The target, a catechol 2,3-dioxygenase-like lactoylglutathione lyase family enzyme from Bacillales: MIRIGSVFIPVTNLVKAIAWYEKHLGVQKIEEWGDGVGKGAGFYFPNSPTQLGLVQVESATSTEFQVKGEHRNSYFNFLVEDIHDFYRKLNDAGVETTELEDFGGMTCFDFYDLNGNPFSVVNEVKNSPFHSDEIKKLQAQAEF

The starting design, a 94-residue minibinder: RRPFSAEDLIEAAEDLLEYVLNGGIATRNSIFELPNVYRQFKRNRLTGEDIEELREAYERIREMAESSPRRDVPLTKLLMAMISIMFERLLARG

Backbone model:
Amino acid sequence: MIRIGSVFIPVTNLVKAIAWYEKHLGVQKIEEWGDGVGKGAGFYFPNSPTQLGLVQVESATSTEFQVKGEHRNSYFNFLVEDIHDFYRKLNDAGVETTELEDFGGMTCFDFYDLNGNPFSVVNEVKNSPFHSDEIKKLQAQAEF
Amino acid sequence: RRPFSAEDLIEAAEDLLEYVLNGGIATRNSIFELPNVYRQFKRNRLTGEDIEELREAYERIREMAESSPRRDVPLTKLLMAMISIMFERLLARG
């Protein structure tokens, strides 16, 4: 059985990034490794075994990839239970965000970390086709 | 470089709707694609041509959904609600 263990985020100043991520995402640092460029830190999320890693890089790279022209796509998104509360807290703290928008079955916004790395944030609407409960039903029906 | 265009948003909406109307399975990944394109497109200043294209496409999209035997499937209804929200917000910026 296979699953995603970690996601990694490039930052240019690890010390500042550790403080930023603990403050704004509520993650808890558990480890650090390496020295100089390539050093990193690992974090727990409050309620998931998936880990977040920060890796110090020489120059900014991106948490997005280019699809076509100016069309970009994130490598991953953050799923939050209370997206309104999270949005409010980020804005109160001066974190750059886009507009919080409700699309009937999904609410989402983007924010930018201390390096300008963009991330999308989405919620789960109960009984929507993409809620975790519905994904579990699809998984139970899948042929391995 | 090449900015997001009304065509990009229209194609995203039409392609996803057609896929769902043909019995395709859509989860968080495919459903998020449409808001993702919309949020990038809406940063553009809308031209009269954009508004015309969006209006014409919205009419086409609604007819496509209404004429389908799958029009009342919950996934179709969710997708059409999302498309309606996006297109109506853009068209109201006139």
């Amino acid at each position: 059985m296979i699953r995603i263990g970690s996601v990694f985020i490039p930052v240019t100043n690890l010390v500042k990034a550790i403080a930023w991520y603990e403050k704004h995402l509520g993650v808890q640092k558990i480890e650090e490794w390496g020295d100089g460029v390539g050093k990193g830190a690992g974090f727990y999320f409050p309620n998931s075994p998936t880990q977040l890693g920060l890796v110090q890089v020489e120059s900014a790279t991106s948490t997005e990839f280019q699809v076509k022209g100016e069309h970009r796509n994130s490598y991953f998104n953050f799923l939050v239970e209370d997206i309104h509360d999270f949005y409010r807290k980020l804005n109160d703290a001066g974190v750059e965000t886009t507009e919080l928008e409700d699309f009937g079955g999904m609410t989402c916004f983007d924010f930018y970390d201390l390096n300008g790395n963009p991330f999308s944030v989405v919620n789960e609407v109960k009984n929507s086709p993409f809620h975790s409960d519905e994904i579990k039903k699809l998984q139970a029906q899948a042929e391995f | 470089r090449r900015p997001f265009s009304a065509e990009d948003l229209i194609e995203a909406a039409e392609d996803l709707l057609e896929y769902v109307l043909n019995g395709g399975i859509a989860t968080r990944n495919s459903i998020f694609e449409l808001p993702n394109v919309y949020r990038q497109f809406k940063r553009n200043r809308l031209t009269g041509e954009d508004i015309e294209e969006l209006r014409e496409a919205y009419e086409r999209i609604r007819e496509m959904a209404e004429s389908s035997p799958r029009r009342d499937v919950p996934l179709t209804k969710l997708l059409m609600a999302m498309i309606s929200i996006m297109f109506e917000r853009l068209l109201a910026r006139g």

The site spanned several target strands and their neighbouring loops. Target F103 lay among side chains from binder helices 2 and 4, while binder F32 rested against target M106, C108, S120 and V122. Target P129 and F130 offered more nonpolar surface, and the target's acidic E99, E101, D110 and E124 paired with basic binder residues.

All structures were modelled, and every effect on binding was predicted from them rather than measured. Each round was compared with its parent, the best design up to that point.

## Round 1: I85→E

For this binder, I85→E in helix 4 was predicted to hinder binding. The isoleucine had leaned on target F103, whereas the glutamate only grazed target D102. Trading a nonpolar contact for a carboxylate beside another acid probably cost more than binder R28 gained by reaching target V122. The starting design remained the parent.

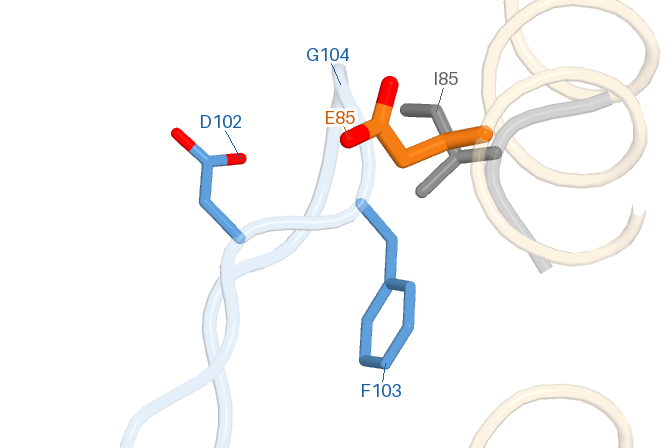
Binder I85→E near target D102, F103 and G104, with the old side chain gray, the new one orange and target residues blue. The close-ups each come from a single predicted structure, whose polar contacts are dashed; the text follows the consensus of the predictions, so the two can differ.

## Round 2: I31→N

With I31→N in helix 2, the complex was expected to form far less readily. I31 had sat against target F130, but the variant could not be placed reliably, leaving no new contacts to inspect. A polar amide may be poorly suited to that aromatic surface. I31 was kept.

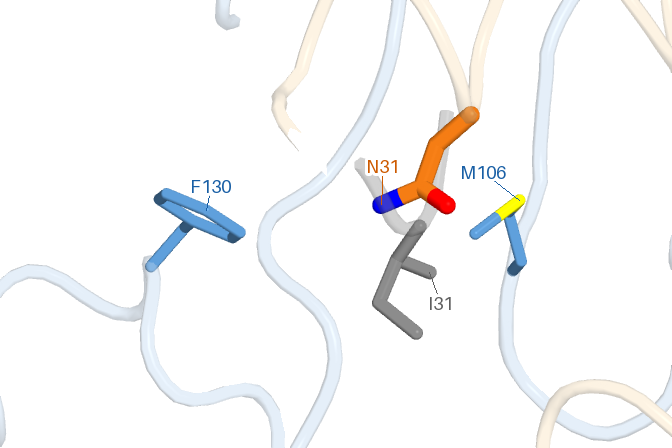
Binder I31→N beside target M106 and F130.

## Round 3: I25→F and P35→D

Predicted target engagement fell far below the parent's with I25→F and P35→D, and both were dropped. Binder I25, in a loop, had brushed target L138, and P35 in helix 2 had met target F103. The variant had no trustworthy pose. A charge beside that ring is a plausible culprit, but the bulkier loop residue could also have contributed.

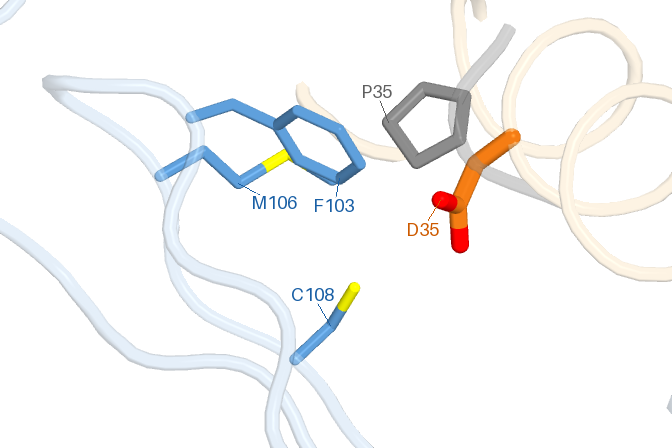
Binder P35→D with target F103, M106 and C108.

## Round 4: R93→K

R93→K, near the end of helix 4, was computed to be neutral for binding. Neither side chain held a steady contact with the target, and the positive charge was conserved, so the interface presumably had little to respond to. The parent stood.

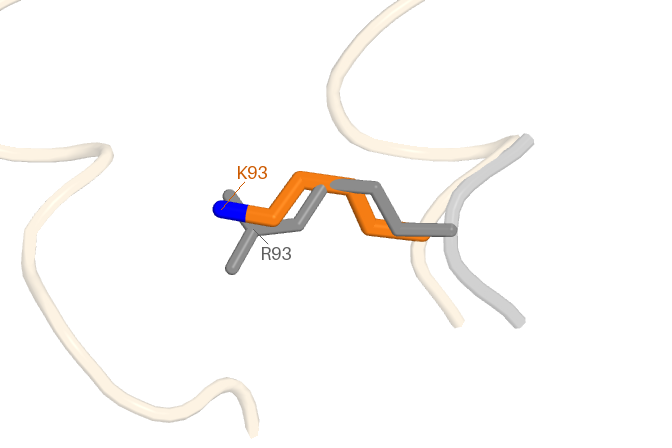
Binder R93→K, with no target residue near enough to draw.

## Round 5: F4→W

With F4→W in the N-terminal loop, the complex was predicted to form about as readily as before. Either ring lay against target H71, so the larger indole apparently added little. Binder R28 gained contact with target V122, while binder T27 left target I135 and binder Q40 lost its hydrogen bond to the target R72 backbone. The substitution was not retained.

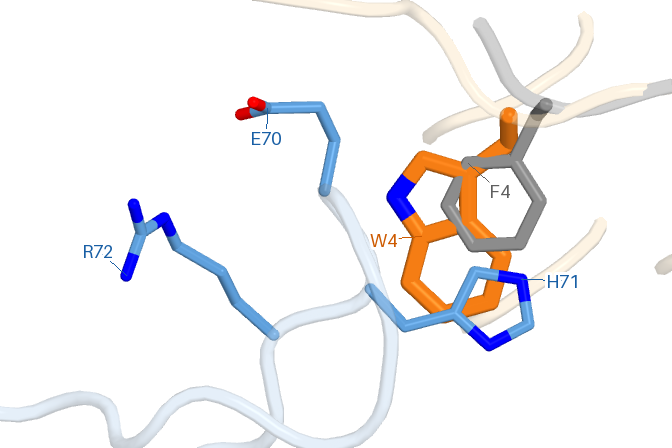
Binder F4→W beside target E70, H71 and R72.

## Round 6: R28→G and L75→Q

Modelled engagement stayed comparable to the parent's with R28→G in helix 2 and L75→Q in helix 4. The arginine's contact with target L79 and salt bridge to target E124 gave way to a backbone hydrogen bond between glycine and target F130. Binder Q75 kept the leucine's contact with target P129 and also reached F130.

Elsewhere, binder R1 met target G69 and binder E33 hydrogen-bonded to target H71, while binder T27 left target I135. Gains and losses may have cancelled, and neither substitution was carried forward.

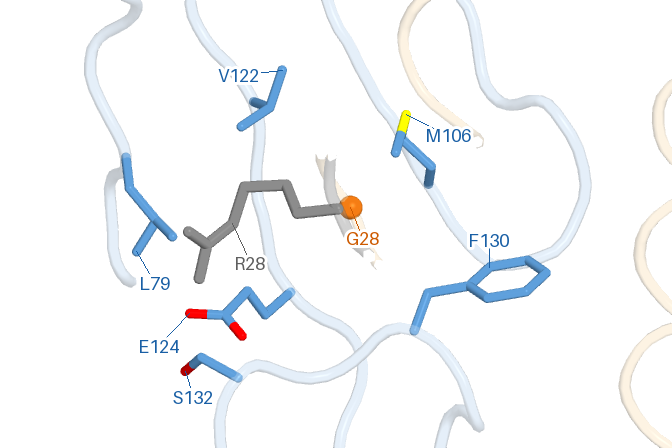
Binder R28→G with target L79, E124, F130 and their neighbours.

## Round 7: K42→F

K42→F in helix 2 was predicted to hinder binding severely. The lysine had formed salt bridges with target E99 and E101, and no dependable pose emerged for the variant. A phenyl ring cannot balance those carboxylates, which probably explains the loss. K42 stayed.

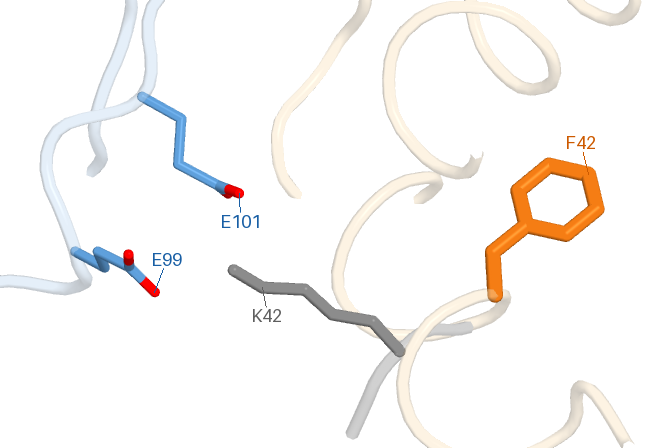
Binder K42→F near target E99 and E101, with the variant laid onto the parent's pose.

## Round 8: R28→W

After R28→W, the complex was expected to form less readily, and the parent was kept. Tryptophan exchanged the arginine's contacts with target L79 and E124 for packing against target N77 and S132 and a backbone hydrogen bond to target F130. Binder I31 gained target M106, while binder T27 lost target I135. The missing salt bridge may have mattered, but glycine had been tolerated alongside L75→Q, so the indole's bulk is also suspect.

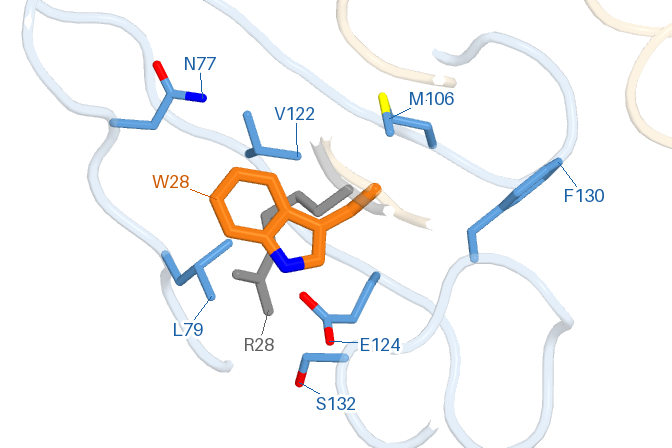
Binder R28→W among target residues including N77, L79, E124, F130 and S132.

## Round 9: F32→Y and L75→N

The combined effect of F32→Y and L75→N on predicted engagement was negligible. In helix 2, tyrosine preserved the packing against target M106, S120 and V122, lost target C108 and hydrogen-bonded to S120. Binder N75 only skimmed target P129 and F130, where leucine had rested on the proline. The new bond may have offset looser packing, though the pairing leaves that unresolved. Neither was kept.

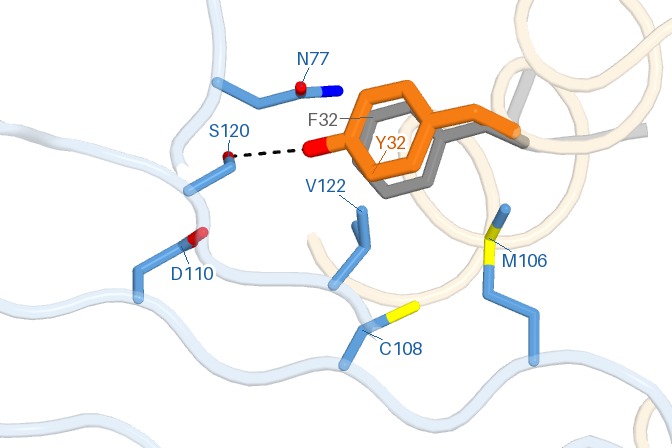
Binder F32→Y facing target M106, C108, S120 and V122.

## Round 10: Q40→R

For this binder, Q40→R in helix 2 was computed to be binding-neutral. A hydrogen bond to the target R72 backbone was replaced by a salt bridge to target E64. Binder R28 also gained target M106 and V122, and binder E33 bonded to target H71. It looked like an even exchange of polar interactions, and Q40 remained.

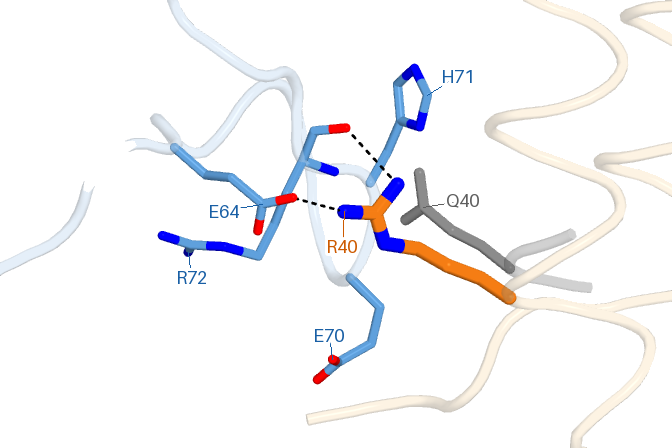
Binder Q40→R with target E64, E70, H71 and R72.

## Round 11: E33→Q

With E33→Q in helix 2, the complex was predicted to form more readily, and this variant became the parent. Glutamate had made only glancing contact with target H71 and N73, and glutamine likewise just brushed N73, so the direct contacts explain little. Removing a negative charge near a rather acidic site may have let the helix settle, since binder P35 now reached target C108 and binder Q40 lay against target R72.

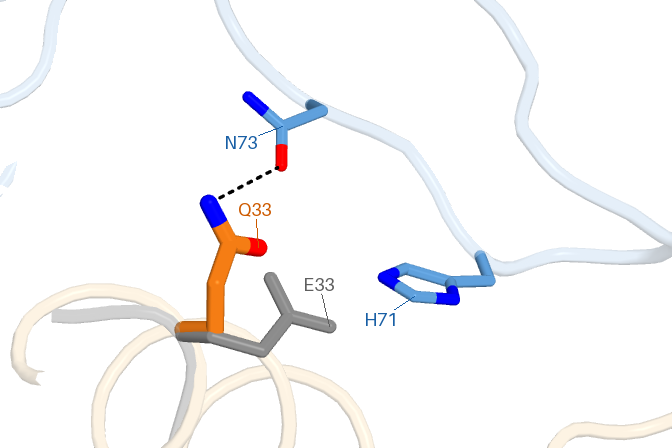
Binder E33→Q beside target H71 and N73.

## Round 12: R1→G

Predicted engagement after R1→G was comparable to that of the new parent. The N-terminal arginine had no stable partner on the target, and glycine merely grazed target G69 and E70. This side chain seemed to contribute little, and the parent was unchanged.

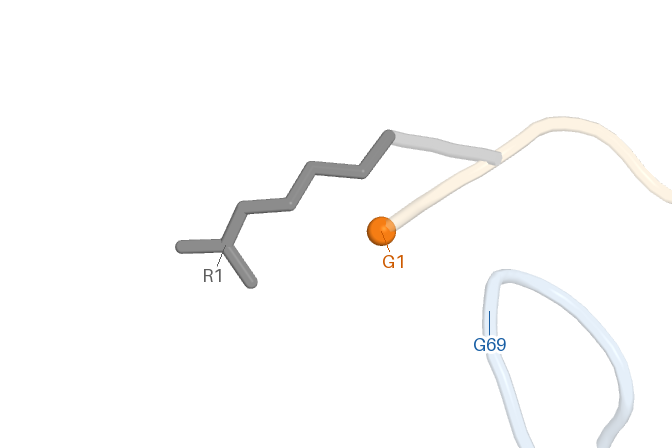
Binder R1→G near target G69.

## Round 13: Q33→N and M86→Q

Together, Q33→N and M86→Q were neutral for modelled binding, and neither was adopted. The shorter binder N33 lost the faint contact with target N73 but remained uncharged, consistent with charge being what matters there. In helix 4, glutamine lay against target F103 as methionine had, presumably through its methylene groups.

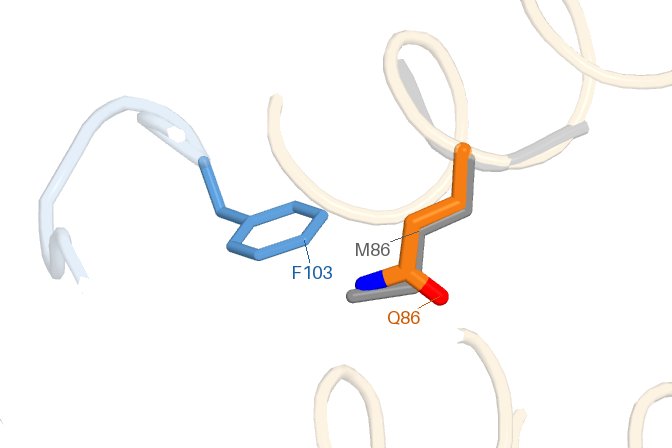
Binder M86→Q beside target F103.

## Round 14: M86→I

Given M86→I, the complex was expected to form more readily, and the substitution joined Q33 in the parent. Both side chains contacted target F103. Binder R28 meanwhile gained target M106 and lost a hydrogen bond to target S132. These contacts do not settle the cause, but the branched, less flexible isoleucine may present a better-defined surface to the ring.

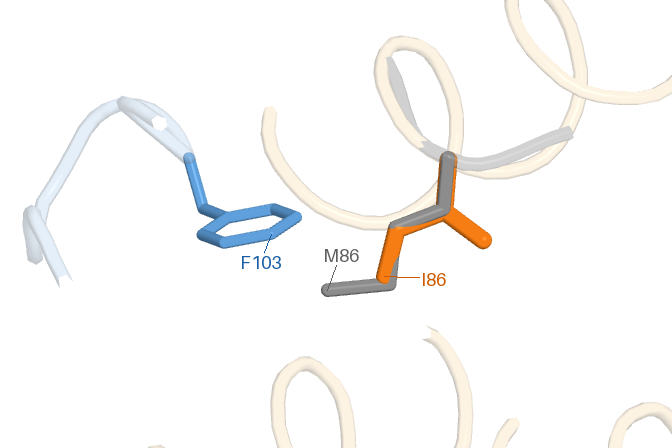
Binder M86→I beside target F103.

## Round 15: R2→L and Y38→M

Computed engagement was reduced by R2→L in the N-terminal loop together with Y38→M in helix 2, so the parent stood. Leucine removed a positive charge close to target K68, and its backbone hydrogen bond shifted from target E70 to G69. Methionine, like tyrosine, touched target F103, which binder R39 now also met.

However, binder K42 lost its salt bridges to target E99 and E101, and binder L75 left target F130. Those indirect losses may have outweighed any relief of repulsion, though neither substitution can be blamed alone.

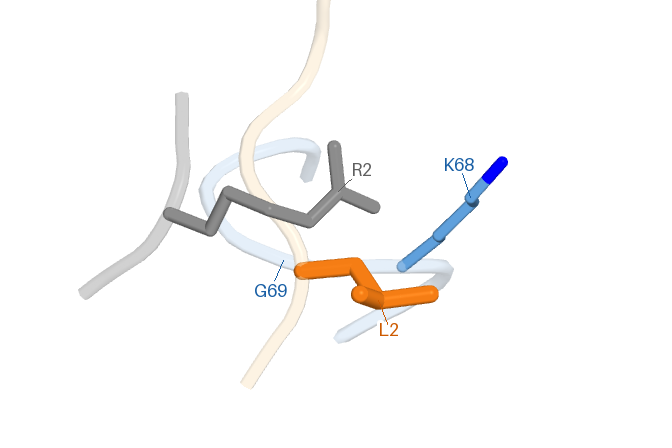
Binder R2→L near target K68 and G69, with the old binder laid onto the new pose.

## Round 16: F4→V and L75→Q

F4→V with L75→Q was predicted to help binding, and both passed into the parent. Valine kept the phenylalanine's contact with target H71 but gave up target E70. Glutamine retained the leucine's contacts with target P129 and F130, reached target L138 and hydrogen-bonded to the P129 backbone. Binder I25 and P74 gained target Q139 and P129 respectively, while binder R28 left target M106.

An amide that both packs and satisfies a backbone carbonyl is an attractive explanation. Still, L75→Q was never tested alone, and its pairing with R28→G had been neutral.

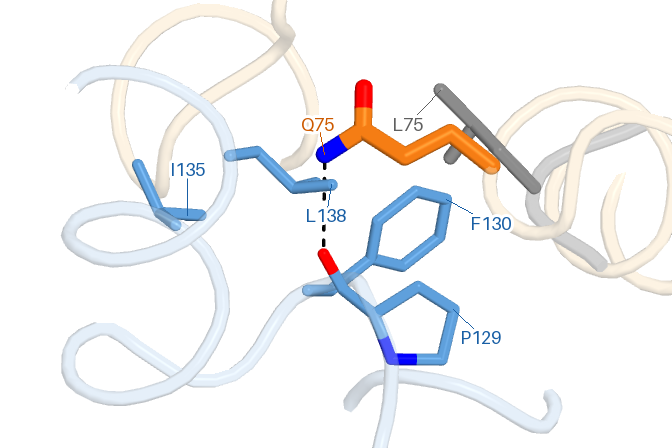
Binder L75→Q with target P129, F130, I135 and L138.

## Round 17: I31→A and A81→E

With I31→A and A81→E, the complex was expected to form about as readily as the parent's, and neither was kept. Binder A31 held on to target F130 but lost M106. In helix 4, E81 just reached target G104, where alanine had made no steady contact.

Binder A26 and R28 gained contacts with target F130, and R28 with target M106, while binder I25 left target L138 and Q139 and binder Q33 lost a hydrogen bond to target N73. Set beside I31→N, this suggests that position 31 tolerates shrinkage better than polarity, although the backgrounds differed.

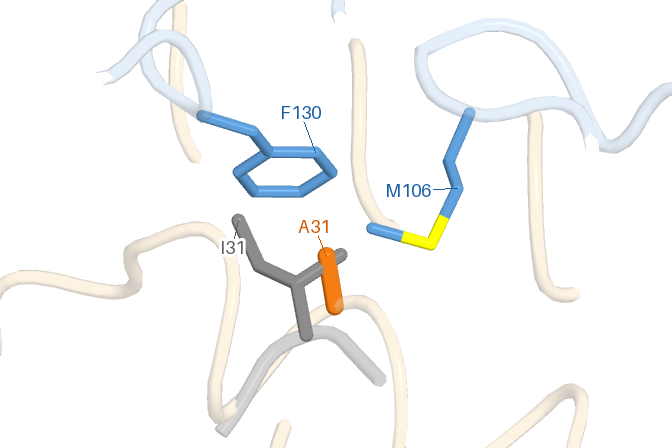
Binder I31→A beside target M106 and F130.

## The final design

The best design was that of round 16, carrying F4→V, E33→Q, L75→Q and M86→I. Its predicted binding was far better than the starting design's, and its interface was modelled with confidence.

Its sequence: RRPVSAEDLIEAAEDLLEYVLNGGIATRNSIFQLPNVYRQFKRNRLTGEDIEELREAYERIREMAESSPRRDVPQTKLLMAMISIIFERLLARG

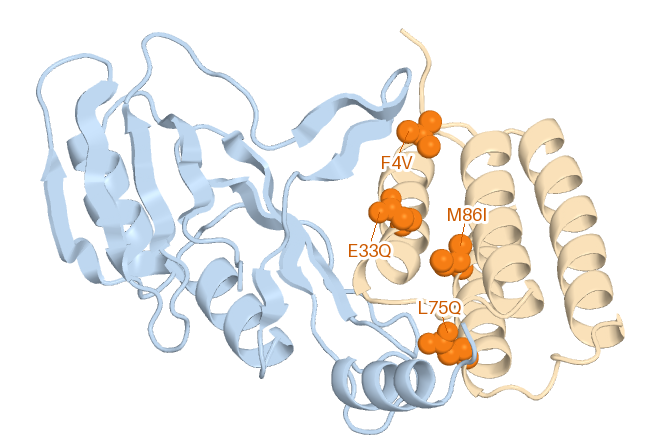
The final complex, with the target pale blue, the binder pale orange and side chains that differ from the start as orange spheres.

## What this target wants

The predictions favor a largely nonpolar enclosure for target F103, built from binder P35, Y38, M82, I85 and I86. They also favor an aromatic at binder position 32 against target M106, S120 and V122, and a nonpolar residue at binder 31 against target F130. Around this core, basic side chains should meet the target's acids: binder K42 with target E99 and E101, and binder R89, R39 and R28 with target E101, D110 and E124 respectively. At the edges, the models prefer a neutral amide at binder 33, and glutamine at binder 75 by target P129, in combination with valine at binder 4 by target H71.

The changes to avoid, on these predictions, are acids beside target F103, asparagine at binder 31, tryptophan at binder 28, and anything that removes or displaces the charge of binder K42. The terminal side chains tried, at binder 1 and 93, appeared to matter little.